User: Which surface does this 64-residue minibinder cover on its target, the sporulation initiation factor Spo0A C-terminal domain-containing protein from Lachnospiraceae?

Target: MDKIKQLLLRLGIRSTYKGFLYLAYALTLCMQDESYLLSLYTRLYADVGKHYNVNKDNVEHCLRTVVSTCWDKGNRKFLIKISGYNMTQKPTNGEFIDILYHYLTLHEEISL

Starting binder: MISKEDKIIIEILLSILAIIRHIIYKYLRKNPKKSGSEKIFEKRYKRFLELRRKVIKFIKKLLQ

Predicted structure:
Amino acid sequence: MDKIKQLLLRLGIRSTYKGFLYLAYALTLCMQDESYLLSLYTRLYADVGKHYNVNKDNVEHCLRTVVSTCWDKGNRKFLIKISGYNMTQKPTNGEFIDILYHYLTLHEEISL
Amino acid sequence: MISKEDKIIIEILLSILAIIRHIIYKYLRKNPKKSGSEKIFEKRYKRFLELRRKVIKFIKKLLQ
């Protein structure tokens, strides 16, 4: 969780946003069970929503806002850097979560 | 002991992994809510994870 929160802050995502909490917990779930990456709407958002007592559509909307804010007002250059490819468009929620998940697990495995 | 050549190799390998992952995600999961595309995505993404594990293992050897 601490490394996840540090990553989100570095991307320019404010810790006071509900989407910050939802995203941090979503990434925690993915790191515990990577199959969550295969079922975002039906499993991941539902389980995040269950944890925070909100519906999964609310989770999805808050995450889309986080992605948009990161792209428009946050650290877009850092997001593109950690993605490993030359992104020219704002990512979807799934692509965003996938990028962050692989960054976090890479640093866990290689310990740089 | 990491040489300039090893650093370049690592960067290339990580870039290739990122490109493959991007292609799988962008082109095989256009509509994540659609059930029909999920089987192909799951199969390709699982194979990508196997490749990623092998590449990370190789990188760990270079960093020894």

Expert: Its two helices cover the target helix carrying Glu95, Asp98, His102 and Leu106, plus patches around Leu38 and Gly84. All structures and outcomes here are computed, not measured.

User: The first trial is p.Arg21Leu with p.Arg52Ile. Does it bind better or worse?

Expert: Binder Arg21, in helix 1, pairs with target Asp98 and hydrogen-bonds to the Ser83 backbone; Arg52, in helix 2, bonds to target His102 and Thr105. Predicted binding is far worse. No reliable pose emerges, plausibly because hydrophobic side chains cannot make those bonds.

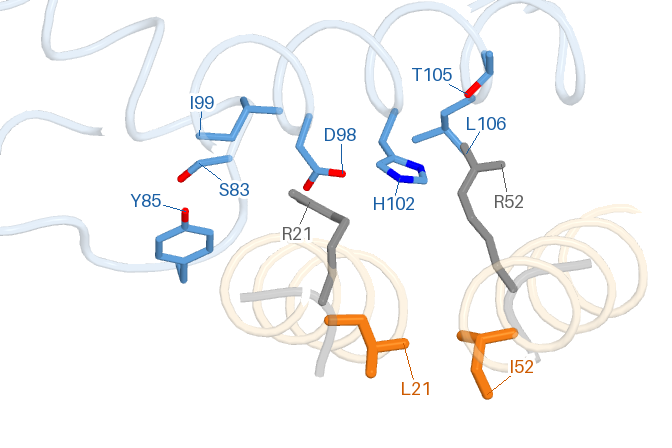
Here p.Arg21Leu and p.Arg52Ile are overlaid on the earlier pose, old side chains gray and new orange, with target residues including Asp98 and His102 in blue. In every panel, a dashed line is a polar contact in that particular model; the text follows the consensus of the predictions, so the two can differ.

User: How would you classify p.Leu14Lys with p.Glu42Asp?

Expert: Leu14, in helix 1, rests on target Leu106, and Glu42, in helix 2, on target Leu38. The pair is predicted to be strongly affinity-reducing. Docking becomes uncertain; charge at a hydrophobic contact may be responsible, though neither replacement is isolated.

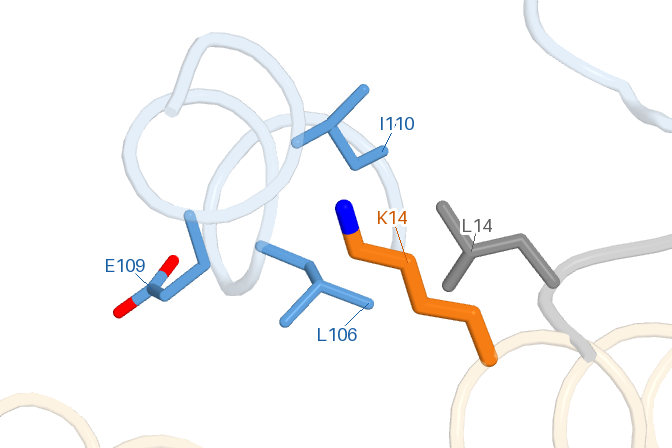
Replacement p.Leu14Lys appears with target Leu106, Glu109 and Ile110.

User: Is p.Arg21Val with p.Leu63Phe a gain, a loss or neutral?

Expert: Arg21 holds target Asp98 and Ser83, while Leu63, ending helix 2, touches target Ile110 and Leu112. It is a large predicted loss, with no dependable pose. Removing the arginine's bonds is a likely contributor.

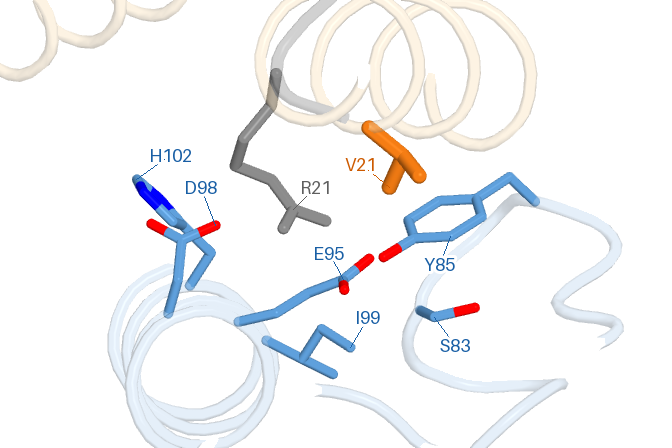
Replacement p.Arg21Val is overlaid on the earlier pose by target Ser83, Asp98 and His102.

User: What would you expect from p.Tyr25Phe with p.Tyr27Trp?

Expert: In helix 1, Tyr25 lies against target Gly94, Glu95 and Asp98; Tyr27 has no lasting contact. Expect stronger binding, probably, so both carry forward. Phe25 keeps that packing, suggesting the hydroxyl is dispensable, and Trp27 stays unengaged. Binder Arg29 and Arg53 gain salt bridges to target Glu95 and Glu34 respectively, perhaps outweighing binder His22's lost bond to Glu95. Neither replacement can take sole credit.

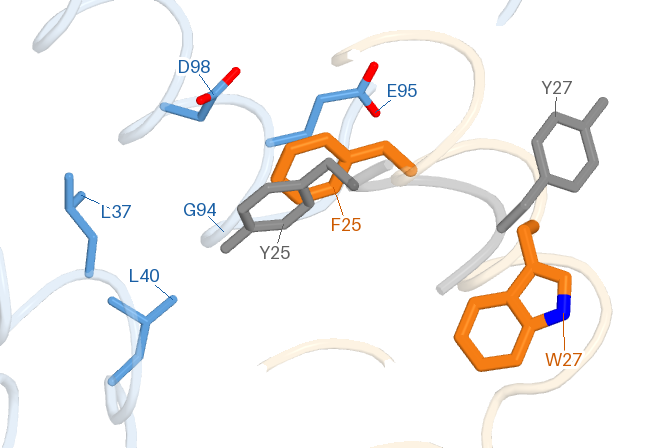
Replacements p.Tyr25Phe and p.Tyr27Trp appear with target Gly94, Glu95 and Asp98.

User: Is p.Tyr45Trp with p.Lys60Leu worth ordering over the best design so far?

Expert: In helix 2, Tyr45 touches target Leu37 and Leu38 and hydrogen-bonds to Asp98 and His102; Lys60 pairs with target Glu109. Predicted binding drops sharply. Both new residues still pack, but those polar links vanish, as do binder Arg52's bonds to His102. Packing apparently cannot substitute for them.

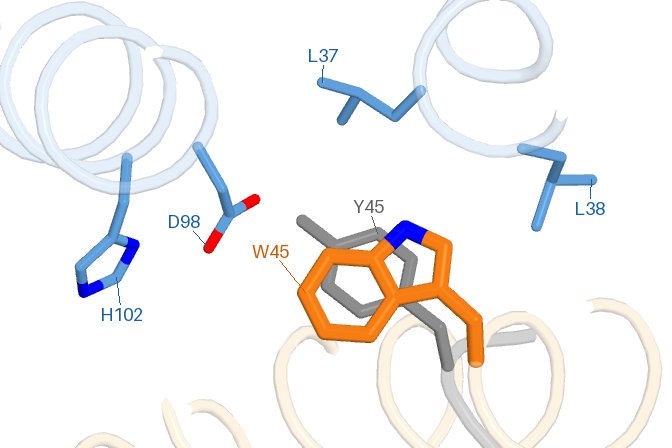
Replacement p.Tyr45Trp appears with target Leu37, Leu38, Asp98 and His102.

User: Classify p.Arg53Lys.

Expert: Arg53, in helix 2, forms a salt bridge with target Glu34. The prediction is neutral, so arginine stays. Lysine keeps the bridge, suggesting either positive side chain serves.

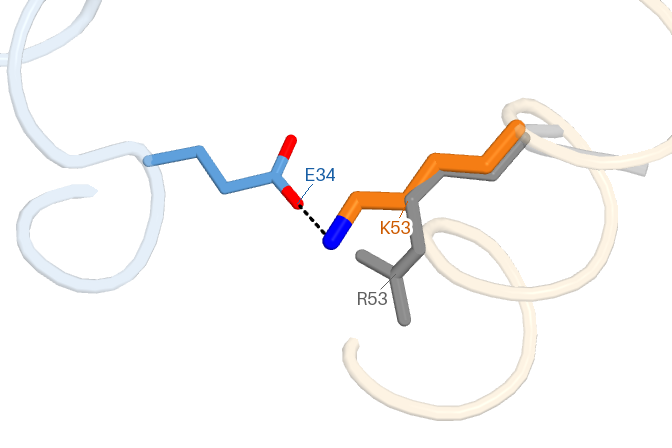
Replacement p.Arg53Lys is shown beside target Glu34.

User: How would you label p.Glu42Lys?

Expert: Glu42 now only grazes target Leu38. This is a predicted gain, and it carries forward. Lys42 just brushes target Leu38 and Ser39, so contacts don't explain it; positive charge may suit this rather acidic face.

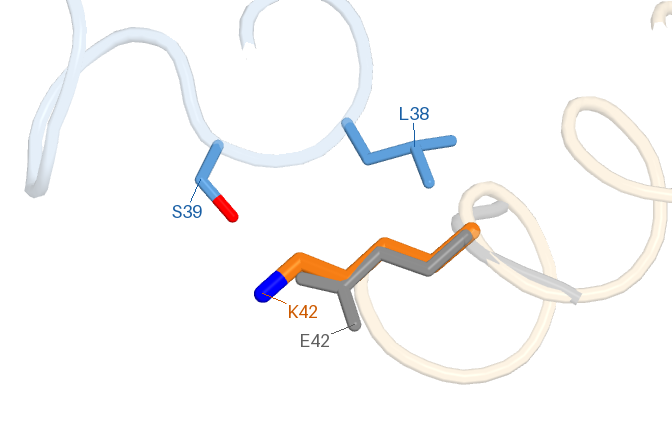
Replacement p.Glu42Lys appears with target Leu38 and Ser39.

User: What should I expect from p.Leu17Ala?

Expert: Leu17, in helix 1, has no persistent target contact. Expect much weaker binding. Alanine has none either, but binder Phe48 loses its contact with target His102, so leucine may brace the binder internally.

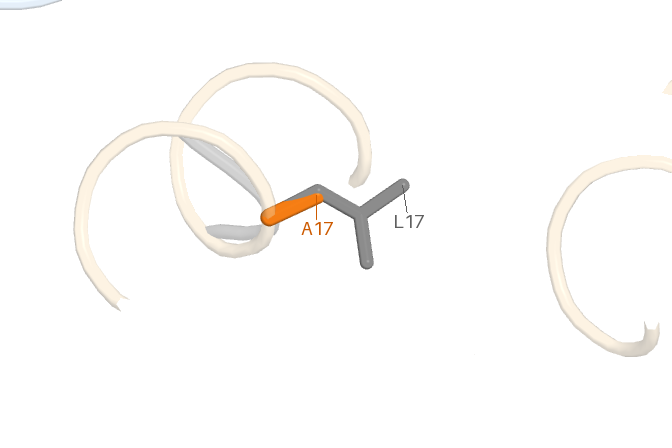
Replacement p.Leu17Ala is shown with no target residue near enough to draw.

User: Does p.Arg21Pro with p.Ile59Met bind better or worse?

Expert: Arg21 engages target Ser83, Asp98 and His102; Ile59, in helix 2, meets target Ile110. Modelled binding is far worse, without a trustworthy pose. Proline removes the charge and may also distort helix 1.

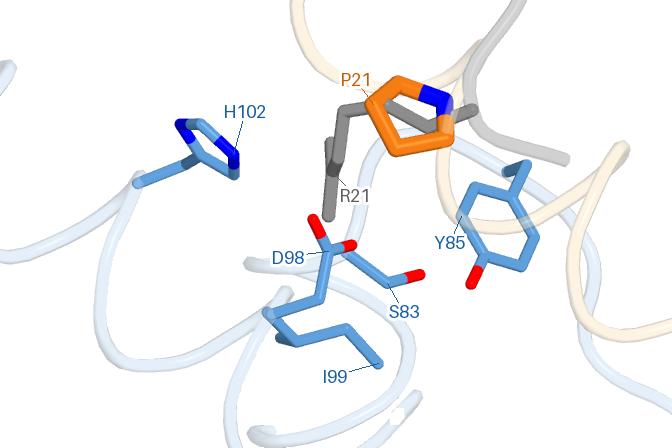
Replacement p.Arg21Pro is overlaid on the earlier pose near target Ser83, Asp98 and His102.

User: Classify p.Leu14Phe with p.Lys60Leu.

Expert: Leu14 touches target Leu106, and Lys60 pairs with target Glu109. The variant is predicted to be affinity-reducing. Phe14 additionally reaches target Ile110, but Leu60 disengages, so the lost salt bridge may outweigh the added packing.

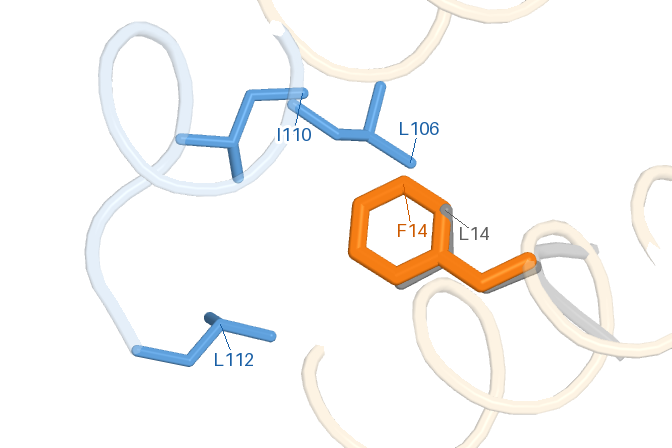
Replacement p.Leu14Phe appears with target Leu106, Ile110 and Leu112.

User: Gain, loss or neutral for p.Arg29Leu with p.Phe48Gln?

Expert: Arg29, in helix 1, bonds to target Gln89, Glu95 and the Lys90 backbone; Phe48, in helix 2, leans on target His102. It is a computed loss. Leu29 loses contact and Gln48 only skims His102, and either could matter. Binder His22 regains its Glu95 bond, while binder Arg21 releases target Ser83.

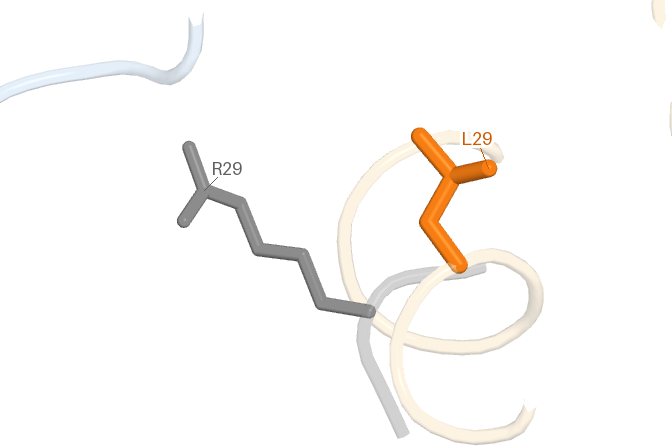
Replacement p.Arg29Leu is shown with the old binder overlaid on the new pose and no target residue within drawing range.

User: What would p.Arg52Thr do?

Expert: Arg52 hydrogen-bonds to target Thr105 and to both backbone and side chain of His102. Expect far weaker binding. No convincing pose remains, probably because threonine is too short to span those partners.

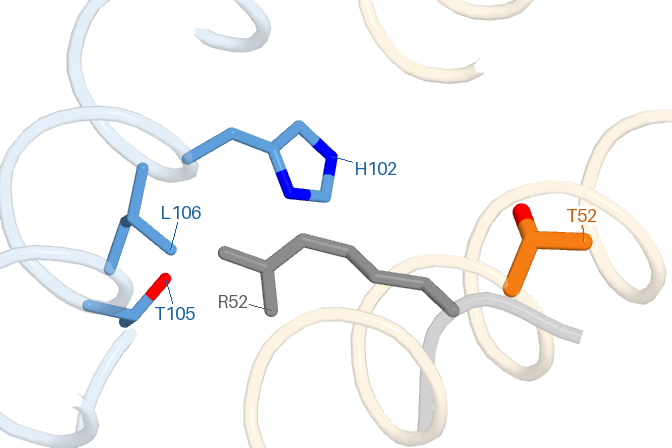
Replacement p.Arg52Thr is overlaid on the earlier pose by target His102, Thr105 and Leu106.

User: Should I order p.Arg21Tyr?

Expert: Arg21 links target Ser83, Asp98 and His102. Predicted binding is far worse. Tyrosine touches and hydrogen-bonds to Asp98 but loses the salt bridge and the other partners, while binder Phe25 and Arg29 also shed contacts. A neutral ring seems a poor substitute for arginine's charged, branching tip.

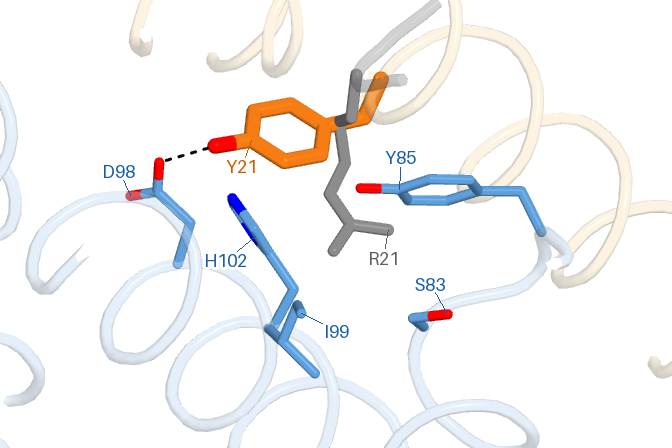
Replacement p.Arg21Tyr appears with target Ser83, Asp98 and His102.

User: Classify p.Leu63Met.

Expert: Leu63 sits against target Ile110. The computed effect is neutral, and leucine stays. Methionine keeps the contact, presumably because it is similarly hydrophobic.

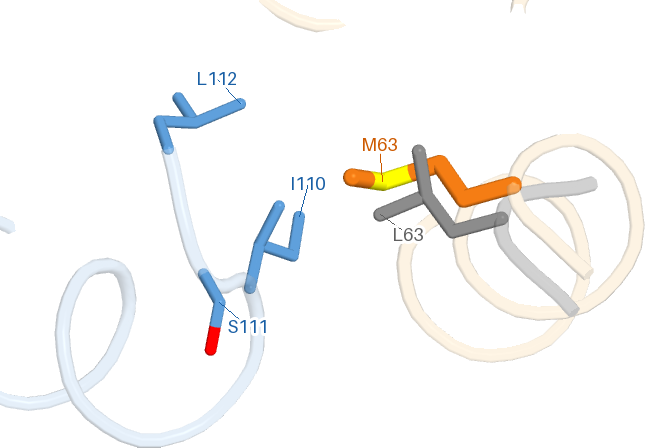
Replacement p.Leu63Met appears with target Ile110, Ser111 and Leu112.

User: How would you label p.Arg53Lys now that the binder carries Lys42?

Expert: Arg53 still pairs with target Glu34. The prediction is again neutral, and arginine is retained. The bridge survives, so charge seems to matter more than shape here.

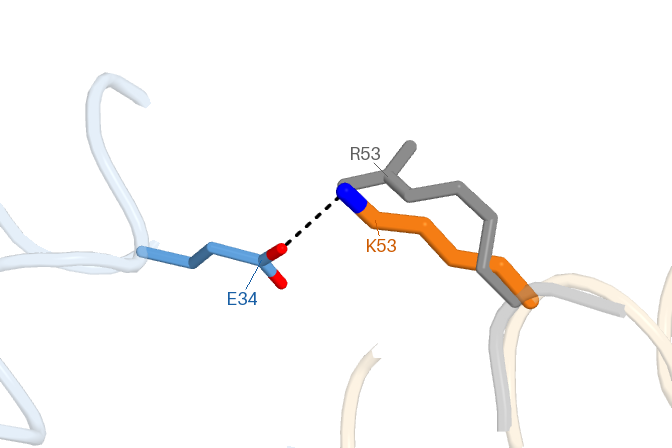
Target Glu34 is drawn beside p.Arg53Lys.

User: What do you expect from p.Ser15Lys with p.Pro32Glu?

Expert: Neither Ser15, in helix 1, nor Pro32, in the connecting loop, consistently touches the target. Expect stronger binding, probably; both join the best design so far. Lys15 hydrogen-bonds to the backbone of target Gly84, while Glu32 stays unengaged. Lysine's reach may explain the gain, but this trial doesn't separate the two.

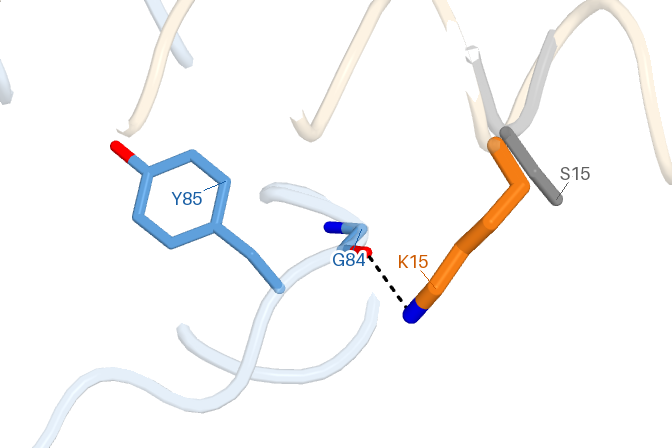
Replacement p.Ser15Lys appears with target Gly84 and Tyr85.

User: Is p.Arg52Thr with p.Leu63Met better or worse?

Expert: Arg52 bonds to target His102 and Thr105, and Leu63 touches target Ile110. Predicted binding falls steeply, leaving the pose unresolved. The earlier single replacements point to threonine as the cause.

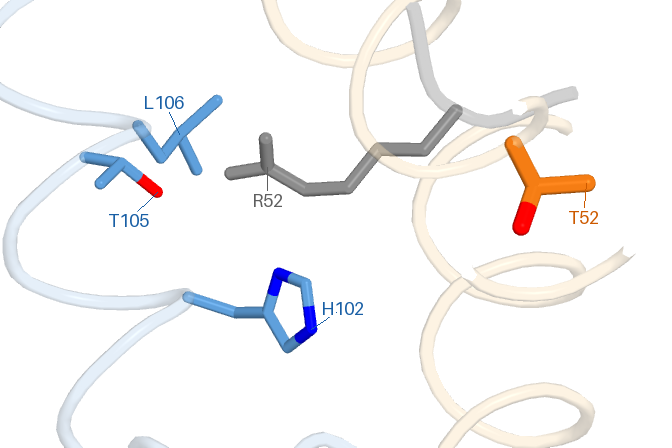
Replacement p.Arg52Thr is superimposed on the earlier pose near target His102 and Thr105.

User: Classify p.His22Leu with p.Leu63Met.

Expert: His22, in helix 1, rests on target Tyr85, and Leu63 on target Ile110. The pair is predicted neutral and isn't kept. Both contacts persist, suggesting simple packing suffices at these positions.

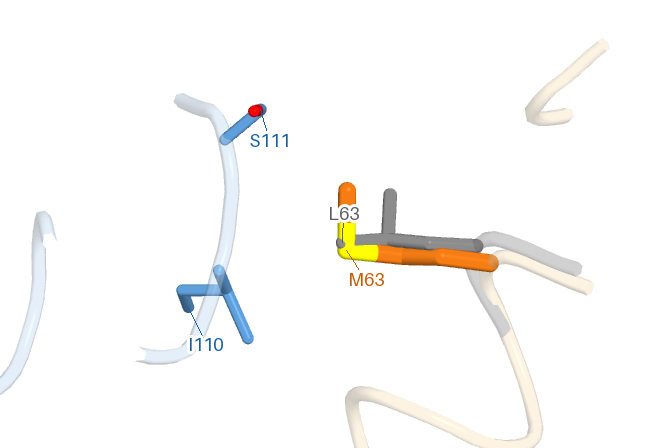
Replacement p.Leu63Met is shown by target Ile110 and Ser111.

User: Gain, loss or neutral for p.Arg21Tyr with p.Lys42His?

Expert: Arg21 engages target Ser83, Asp98 and His102, while Lys42 lies against target Leu38. It is a large predicted loss, with no reliable placement. Tyrosine alone was already very damaging, so histidine's share is unclear.

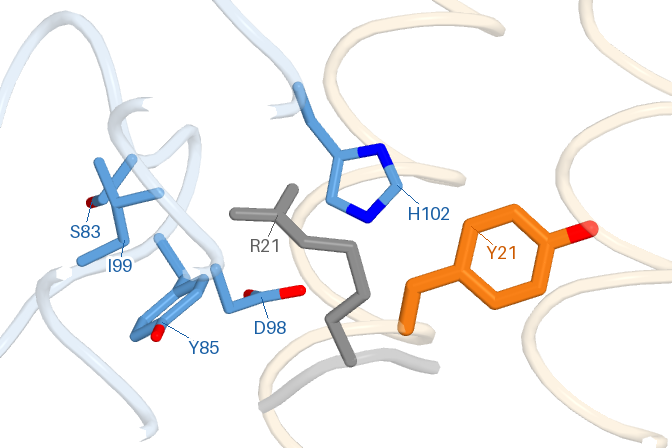
Replacement p.Arg21Tyr is overlaid on the earlier pose beside target Ser83, Asp98 and His102.

User: Which design comes out best overall?

Expert: The one carrying p.Ser15Lys, p.Tyr25Phe, p.Tyr27Trp, p.Pro32Glu and p.Glu42Lys. It has a confidently modelled interface and is predicted to bind far better than the start.

Its sequence: MISKEDKIIIEILLKILAIIRHIIFKWLRKNEKKSGSEKIFKKRYKRFLELRRKVIKFIKKLLQ

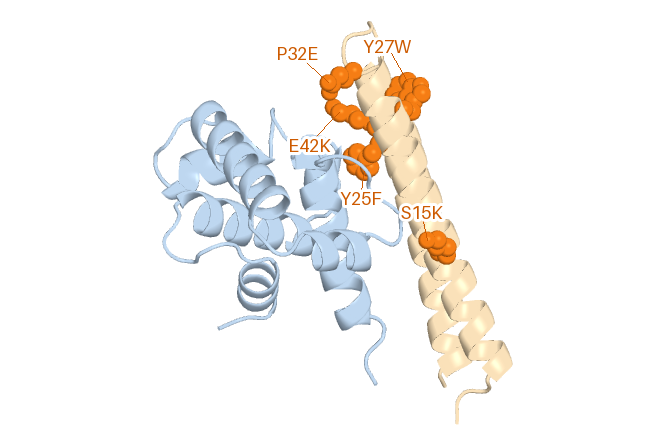
The whole complex shows the target in pale blue, the binder in pale orange and the changed side chains as orange spheres.

User: What does this target want from a binder?

Expert: The predictions favor a polar center: binder Arg21 reaching target Asp98 and Ser83, and binder Arg52 reaching target His102 and Thr105. Single replacements support both. Paired replacements also suggest keeping binder Tyr45 for its hydrogen bonds to Asp98 and His102.

Around that center, they favor positive binder side chains at 29, 53 and 60, facing target Glu95, Glu34 and Glu109 respectively, plus lysine at 42 and possibly 15. Hydrophobic binder residues at 14, 59 and 63 cover target Leu106 and Ile110, while rings at 25 and 48 lie on the same target helix. Binder positions 22, 53 and 63 tolerate the contact-preserving replacements tried.

They argue against replacing either central arginine, trading polar bonds for hydrophobic bulk, or shrinking binder Leu17, which appears to matter without steadily touching the target.